# Mutating a minibinder against a Stenotrophomonas LprI-like protein

The binder covers a largely helical surface of its target, the lysozyme inhibitor LprI-like N-terminal domain-containing protein from Stenotrophomonas. An isoleucine and several alanines form a nonpolar patch there, bordered by polar and acidic side chains.

Target sequence: MLNRMLGLATVAVLAFTAGHAGAASGLSTTFDACTGKAQGAIEQAACLSSEAERQDRRLNQAYKQLQGRLDSAGKARLVAAQRSWLQWRESEGALEAALYDSQPVDNLQQARNDAERLRVRADQLEAYLRLVG

Starting minibinder, 63 residues: MDEIEELLREFSGDSPIYKRFRKLALFYYRVYKKNGGTPEDREQLLRVLRRLREELRREEAAA

Predicted complex (target, then binder):
């Protein structure tokens, strides 16, 4: 009887430790599970789109929180840095479109590269948010 | 009219929600075309587009 009553607490702890360790080491564990079930390139494309949206939400949440922690001079510097990053992201995508278009390359690789750019930027902004505490 | 074409037209609205979902639908269609448009890829594309349509309808209802 005691073992069965305590099992709910154990299950809850185990469920929480499985899901969120992947941010510093790559794309999410949700993305890994999605691609493990994908039955071809189109479903893999859907997995990548979902992951890019997830990383974009992480990025925007950290950016908004960071703005809320900074004075007006700090906000202006953050806005300028983010504008430059967005311009760089756009230019990098355009470069890749030229490079991959000259070869029989997969649109999936370009989509993956962009999702990873979003992930890296989200990690950076979250690290900055920890500095201002 | 082909079912893929019918589904793609469902993403043709002018609102920001429709424009976002249209970009996704066209990306999946491009992958389908680049892989040669096989019968197996056709089934995948239809599943993905129908799922995307359900998501669009849910977001519309929430707005």
């Amino acid at each position: 009887m005691l073992n069965r009553m305590l099992g709910l607490a154990t299950v809850a702890v185990l469920a929480f430790t499985a899901g969120h360790a992947g941010a510093a080491s790559g794309l999410s564990t949700t993305f890994d599970a999605c691609t493990g079930k994908a039955q071809g390139a189109i479903e893999q494309a859907a997995c990548l789109s979902s992951e890019a949206e997830r990383q974009d939400r992480r990025l925007n949440q950290a950016y908004k929180q960071l703005q809320g922690r900074l004075d007006s001079a700090g906000k202006a510097r953050l806005v300028a840095a983010q504008r430059s990053w967005l311009q760089w992201r756009e230019s990098e995508g355009a470069l890749e479109a030229a490079l991959y278009d000259s070869q029989p390359v997969d649109n999936l690789q370009q989509a993956r590269n962009d999702a990873e750019r979003l992930r890296v930027r989200a990690d950076q902004l979250e690290a900055y948010l920890r500095l201002v505490g | 009219m082909d079912e893929i074409e019918e589904l793609l037209r469902e993403f043709s609205g002018d609102s920001p929600i429709y424009k976002r979902f249209r970009k996704l639908a066209l990306f999946y269609y491009r992958v389908y075309k680049k892989n040669g448009g096989t019968p197996e890829d056709r089934e995948q594309l239809l599943r993905v587009l129908r799922r995307l349509r359900e998501e669009l309808r849910r977001e519309e209802a929430a707005a």

At the outset, the binder's second helix lays Phe27, Tyr28, Val31 and Tyr32 across this patch, while its third helix meets target Ile42 and Glu43. All structures here are predicted, and the binding outcomes are computed from them rather than measured. Each variant is made from the best design so far, called the incumbent.

## Ile17Glu

Ile17Glu, in helix 2, is predicted to bind worse than the starting design and is dropped. Neither side chain keeps contact with the target, so the interface offers no direct explanation.

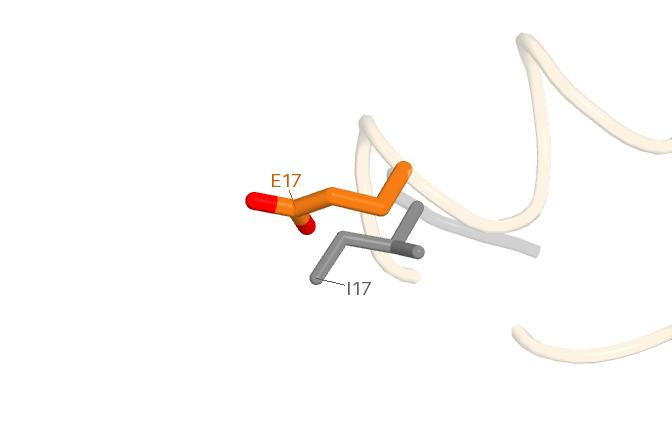
Ile17Glu, with the old side chain gray and the new one orange; target residues, blue in close-ups, are too distant to appear here. Throughout, dashed lines are the polar contacts of just the one model drawn; the text counts only contacts that most of the models share.

## Phe27Tyr/Leu45Gln

Phe27Tyr/Leu45Gln gives a large predicted loss, with no reliable placement on the target. In the starting design, which stays, Phe27 rests on target Ala45 and Ala111, and Leu45 of helix 3 on target Ile42. Both mutations bring polar groups to nonpolar contacts, and either could be responsible.

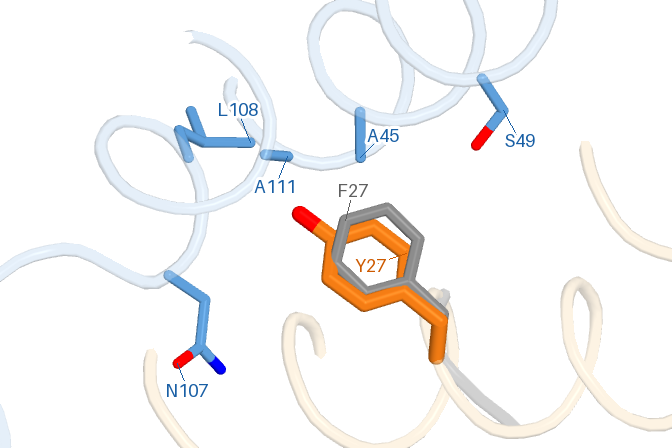
Phe27Tyr, overlaid on the earlier pose, with target Ala45, Ser49, Asn107, Leu108 and Ala111.

## Phe27Asn

Phe27Asn is predicted to bind better and becomes the incumbent. The small amide gives up the ring's packing against target Ala45 and Ala111 and only grazes target Ser49. Further along helix 2, Val31 moves from target Ala41 and Ile42 to Leu108, and binder Lys34 gains hydrogen bonds to the target backbone at Asp101 and Gln103. Removing the bulky ring may let the helix settle toward that loop.

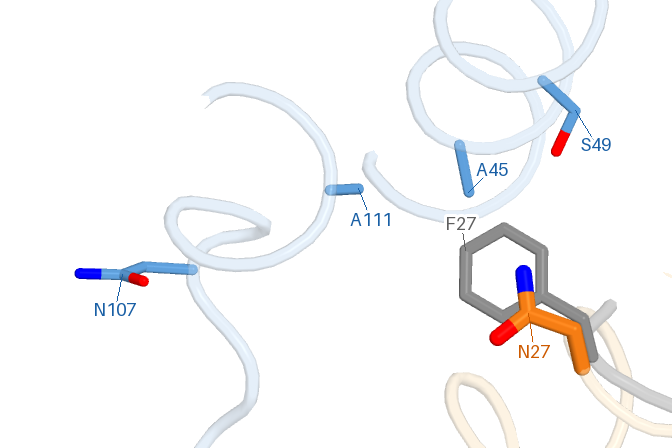
Phe27Asn beside target Ala45, Ser49, Asn107 and Ala111.

## Leu26Arg/Leu46Lys

Leu26Arg/Leu46Lys is expected to reduce affinity sharply and is discarded. Neither leucine, in helices 2 and 3 respectively, has a steady target partner, yet the variant finds no dependable pose. Trading them for positive charges may disturb the binder's own helical packing.

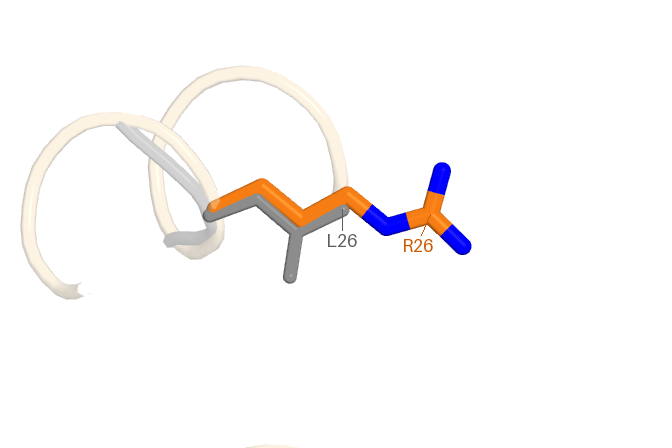
Leu26Arg, overlaid on the earlier pose, with no target residue near enough to draw.

## Leu26Asp/Tyr32Phe

Leu26Asp/Tyr32Phe leaves predicted binding about the same and is not kept. Binder position 26 stays off the interface, and Phe32 lies against target Ile42 as the tyrosine does, suggesting that the hydroxyl is dispensable. Binder Val31 regains target Ala41 and Ile42, while binder Asp41 loses its contact with that isoleucine.

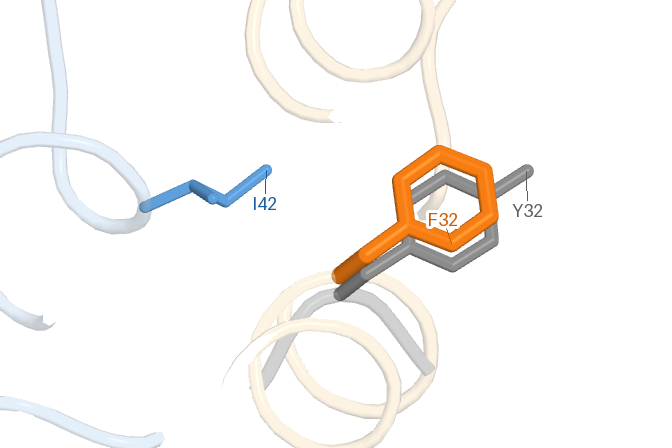
Tyr32Phe next to target Ile42.

## Leu24His

Leu24His, in helix 2, is computed to be strongly unfavorable, so the incumbent stands. Leucine only brushes target Ser49, whereas histidine forms a hydrogen bond to target Glu53. However, binder Val31 loses target Leu108, and binder Lys34 loses its backbone bonds to target Asp101 and Gln103. The new bond apparently cannot pay for the lost hold on the loop.

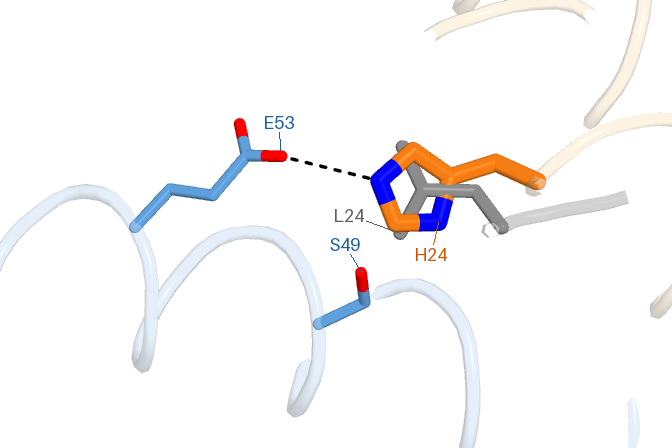
Leu24His with target Ser49 and Glu53.

## Arg47Asn

The Arg47Asn variant is expected to be a much weaker binder and is set aside. From helix 3, Arg47 makes a salt bridge with target Glu43 and a hydrogen bond to target Gln39. Asparagine is neutral and probably too short to replace them, which may be why the variant cannot be placed with confidence.

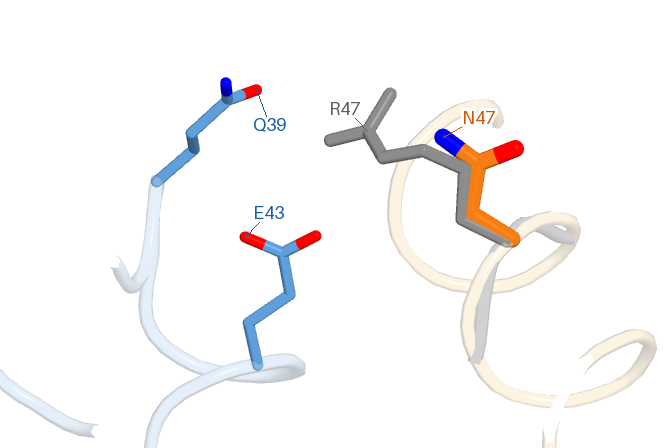
Arg47Asn, overlaid on the earlier pose, with target Gln39 and Glu43.

## Ile4Val/Ala25Val

A large predicted loss follows Ile4Val/Ala25Val, and neither mutation is retained. Ile4 in helix 1 and Ala25 in helix 2 make no lasting target contact, and the variant has no convincing pose. Altered packing within the binder is a possible cause, but the contacts do not establish it.

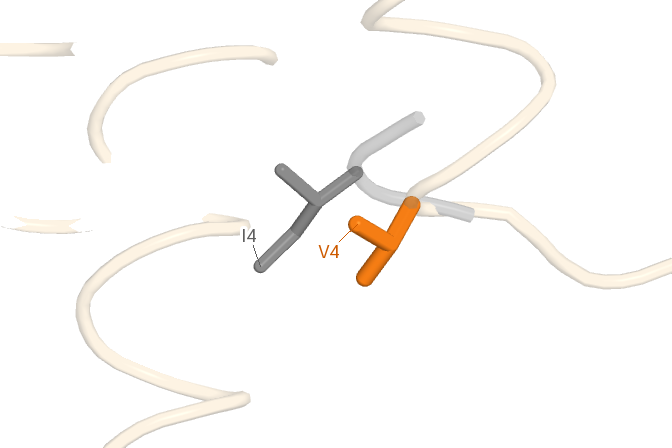
Ile4Val, with no target residue within drawing range.

## Lys33Leu

Lys33Leu is predicted to bind far worse and is dropped. It replaces a charge on helix 2 with a hydrophobic group, and the binder's placement becomes uncertain. Lys33 has no steady target partner, so lost contacts do not account for this.

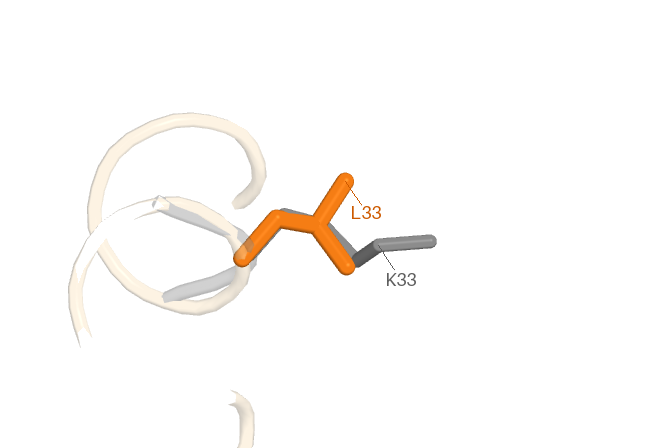
Lys33Leu, overlaid on the earlier pose, with no target residue close enough to show.

## Asp14Val

Asp14Val is expected to reduce affinity greatly, leaving the Phe27Asn design as incumbent. Asp14 sits in a binder loop without steady target contact, and the variant yields no reliable pose. Aspartate often suits turns that branched valine fits poorly, so the effect may be on the fold.

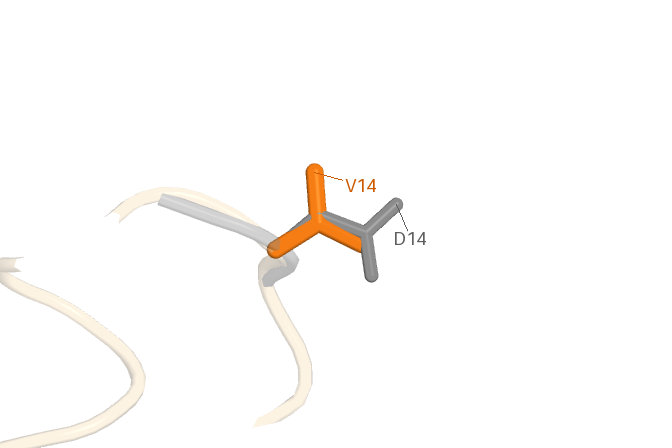
Asp14Val, overlaid on the earlier pose, with no target residue in range.

## Leu24His/Asn27Leu

Leu24His/Asn27Leu gives a predicted gain, and both mutations enter the incumbent. His24 now lies against target Ser49 and Glu53 and forms hydrogen bonds to both, while Leu27 covers target Ala45 and Ala111, which asparagine does not. Binder Arg20 gains a salt bridge to target Asp56, binder Val31 returns from target Leu108 to Ala41 and Ile42, and binder Arg47 loses its bond to target Gln39.

Because Leu24His alone is a large predicted loss, the histidine's value depends on its neighbor one turn away. Leucine may seat the helix on the alanines so that histidine meets its polar partners without disrupting other contacts.

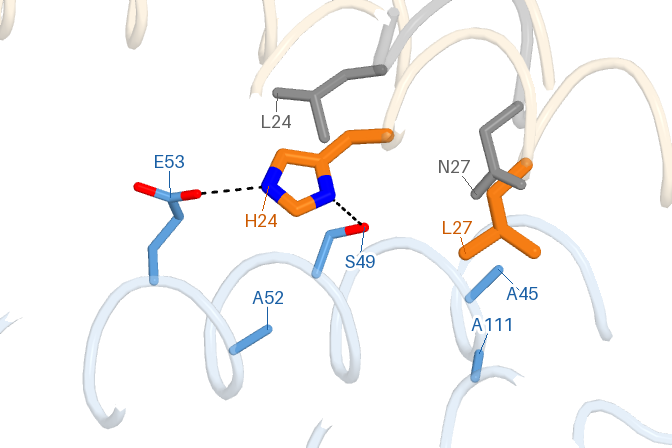
Leu24His/Asn27Leu with target Ala45, Ser49, Ala52, Glu53 and Ala111.

## Tyr28Phe

Tyr28Phe is computed to be roughly neutral, and tyrosine stays. The ring on helix 2 still covers target Ala45, Ala46 and Ser49, losing only the hydrogen bond to that serine. Packing therefore seems to matter more here than the hydroxyl.

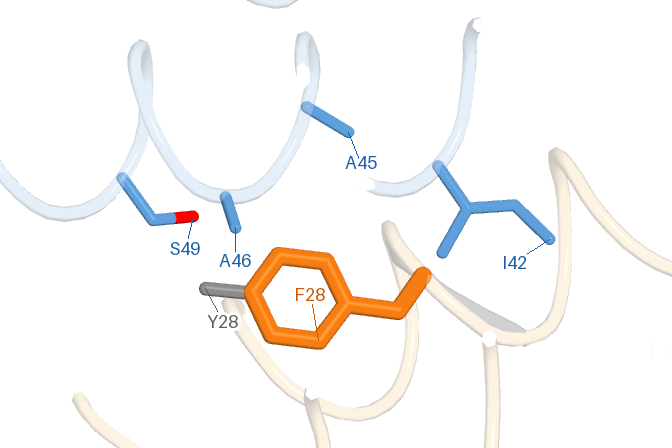
Tyr28Phe among target Ile42, Ala45, Ala46 and Ser49.

## Glu55Arg

With Glu55Arg in helix 3, predicted affinity hardly changes, and the incumbent holds. Arginine turns a glancing contact with target Ser50 into a hydrogen bond, and binder Val31 and Asn35 gain packing against the target loop. The losses may offset this: binder Arg20's salt bridge to target Asp56, His24's bond to target Ser49 and Lys34's contact with target Pro104.

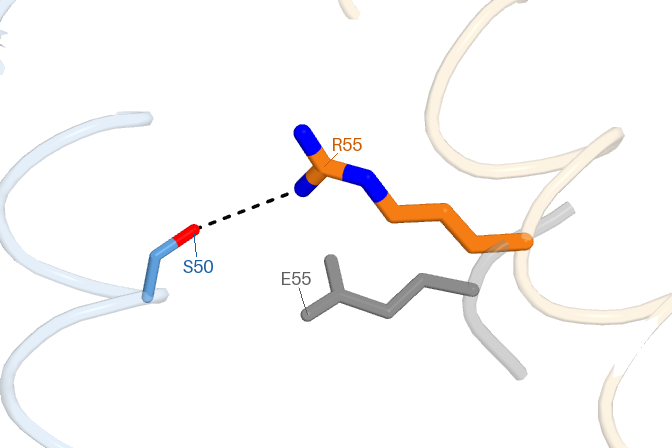
Glu55Arg beside target Ser50.

## His24Pro

His24Pro brings a steep predicted loss and is discarded. Proline cannot make histidine's hydrogen bonds to target Ser49 and Glu53, and scarcely reaches the serine. Lacking a backbone amide hydrogen, it may also distort helix 2. Consistent with that, binder Arg20 loses target Asp56, Leu27 loses target Ala111, and Tyr28 loses its bond to target Ser49.

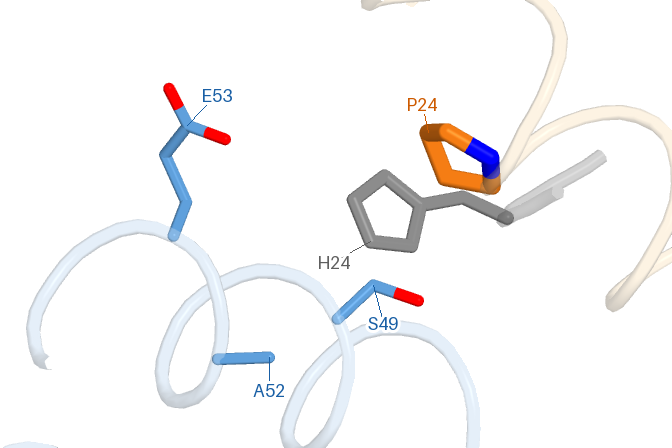
His24Pro with target Ser49, Ala52 and Glu53.

## Arg30Met

Arg30Met is predicted to bind about as well as the incumbent and is not adopted. A salt bridge from helix 2 to target Asp106 gives way to a faint contact with target Asn107. Binder Leu27 shifts from target Ala111 to Asn107, and binder Val31 and Lys34 shed some loop contact. The bridge appears dispensable, perhaps because water competes for both charges.

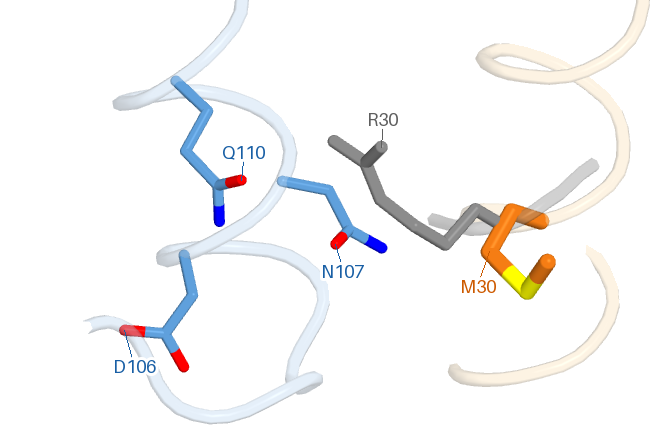
Arg30Met near target Asp106, Asn107 and Gln110.

## Val48Arg

Val48Arg is computed to be highly unfavorable, so valine remains. In helix 3 it nestles against target Ile42, Glu43 and Ala46. Arginine keeps the isoleucine and alanine contacts but forms no salt bridge with the glutamate. Binder Arg30 and Val31 also lose target Asp106, suggesting that a long, charged side chain in this snug spot shifts the binder.

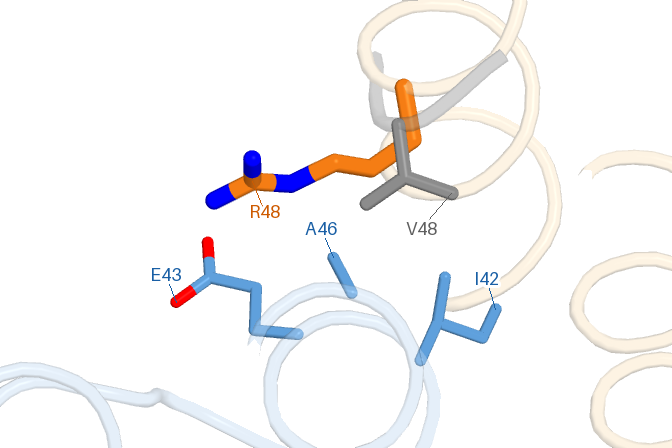
Val48Arg against target Ile42, Glu43 and Ala46.

## Leu27Phe/Asp41Thr

Leu27Phe/Asp41Thr is expected to be a weaker binder and is not carried forward. Phe27 keeps target Ala45 and Ala111 and adds Leu108, while Thr41 in helix 3 retains little of aspartate's contact with target Ile42. Binder Arg20, Val31 and Lys34 lose target Asp56, Asp106 and Tyr100, respectively. An oversized ring would agree with the Phe27Asn result, but the two mutations cannot be separated.

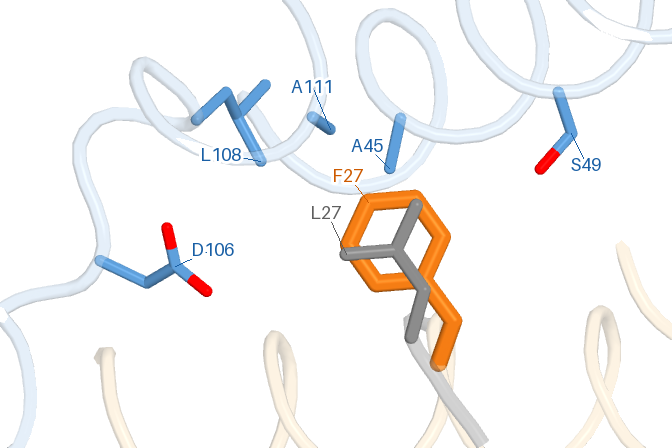
Leu27Phe with target Ala45, Ser49, Asp106, Leu108 and Ala111.

## Phe21Met

Phe21Met, in helix 2, makes no appreciable difference to predicted binding, and the incumbent is unchanged. Phenylalanine leans on target Glu53, which methionine only skims, and binder Arg20 loses its salt bridge to target Asp56. Neither contact seems essential.

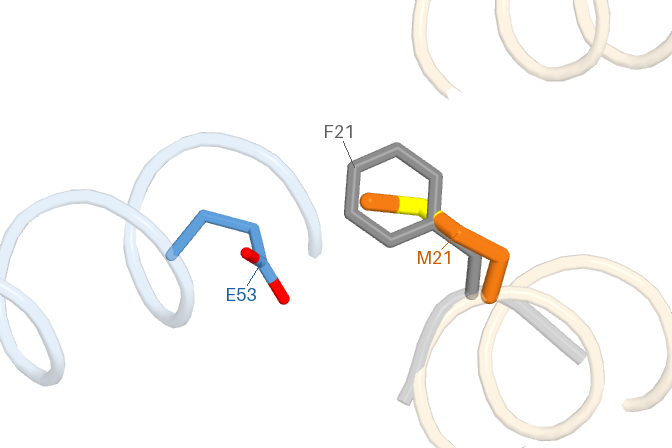
Phe21Met beside target Glu53.

## The resulting design: Leu24His/Phe27Leu

The best design overall differs from the start by Leu24His/Phe27Leu, reached by way of Asn27. It is predicted to bind far better than the starting design, and its interface is modelled with confidence.

Final sequence: MDEIEELLREFSGDSPIYKRFRKHALLYYRVYKKNGGTPEDREQLLRVLRRLREELRREEAAA

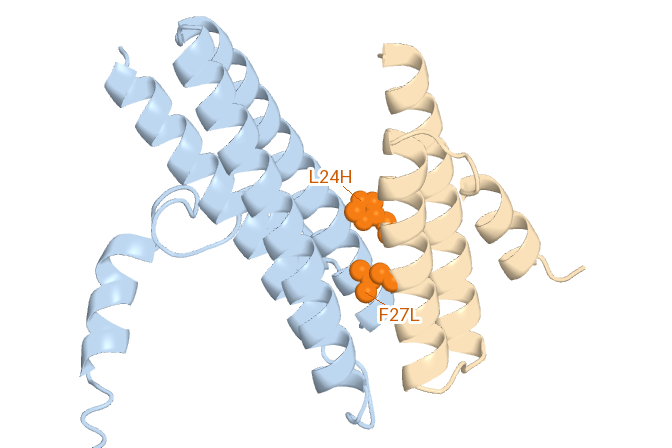
The whole final complex, with the target pale blue, the binder pale orange and the side chains from Leu24His/Phe27Leu as orange spheres.

## What this target wants from a binder

The predictions favor nonpolar cover over target Ile42, Ala45, Ala46 and Ala111, supplied by binder Leu27, Tyr28, Val31, Tyr32, Leu45 and Val48. Positions 28 and 32 accept an aromatic ring with or without a hydroxyl, and position 48 does much better with compact valine than with arginine. Medium-sized leucine at 27 is favored together with histidine at 24, which bonds to target Ser49 and Glu53. These two positions are best chosen as a pair.

Polar contacts surround this core in the model. Binder Arg47 pairs with target Glu43, and the predictions strongly favor its long, positive side chain over asparagine. Binder Gln44 bonds to the target backbone at Ile42 and Glu43, while binder Lys34 and Asn35 bond to the backbone between target Tyr100 and Asp106. This suggests keeping hydrogen-bonding side chains at those positions, although no variant tests them directly. Binder positions 21, 30 and 55 tolerate the replacements tried.

The predictions disfavor proline at binder position 24, histidine there alongside Asn27, and probably a bulky ring at 27. They also caution against treating residues off the interface as free to change, since mutations at binder Asp14, Ile17 and Lys33 each reduce expected affinity.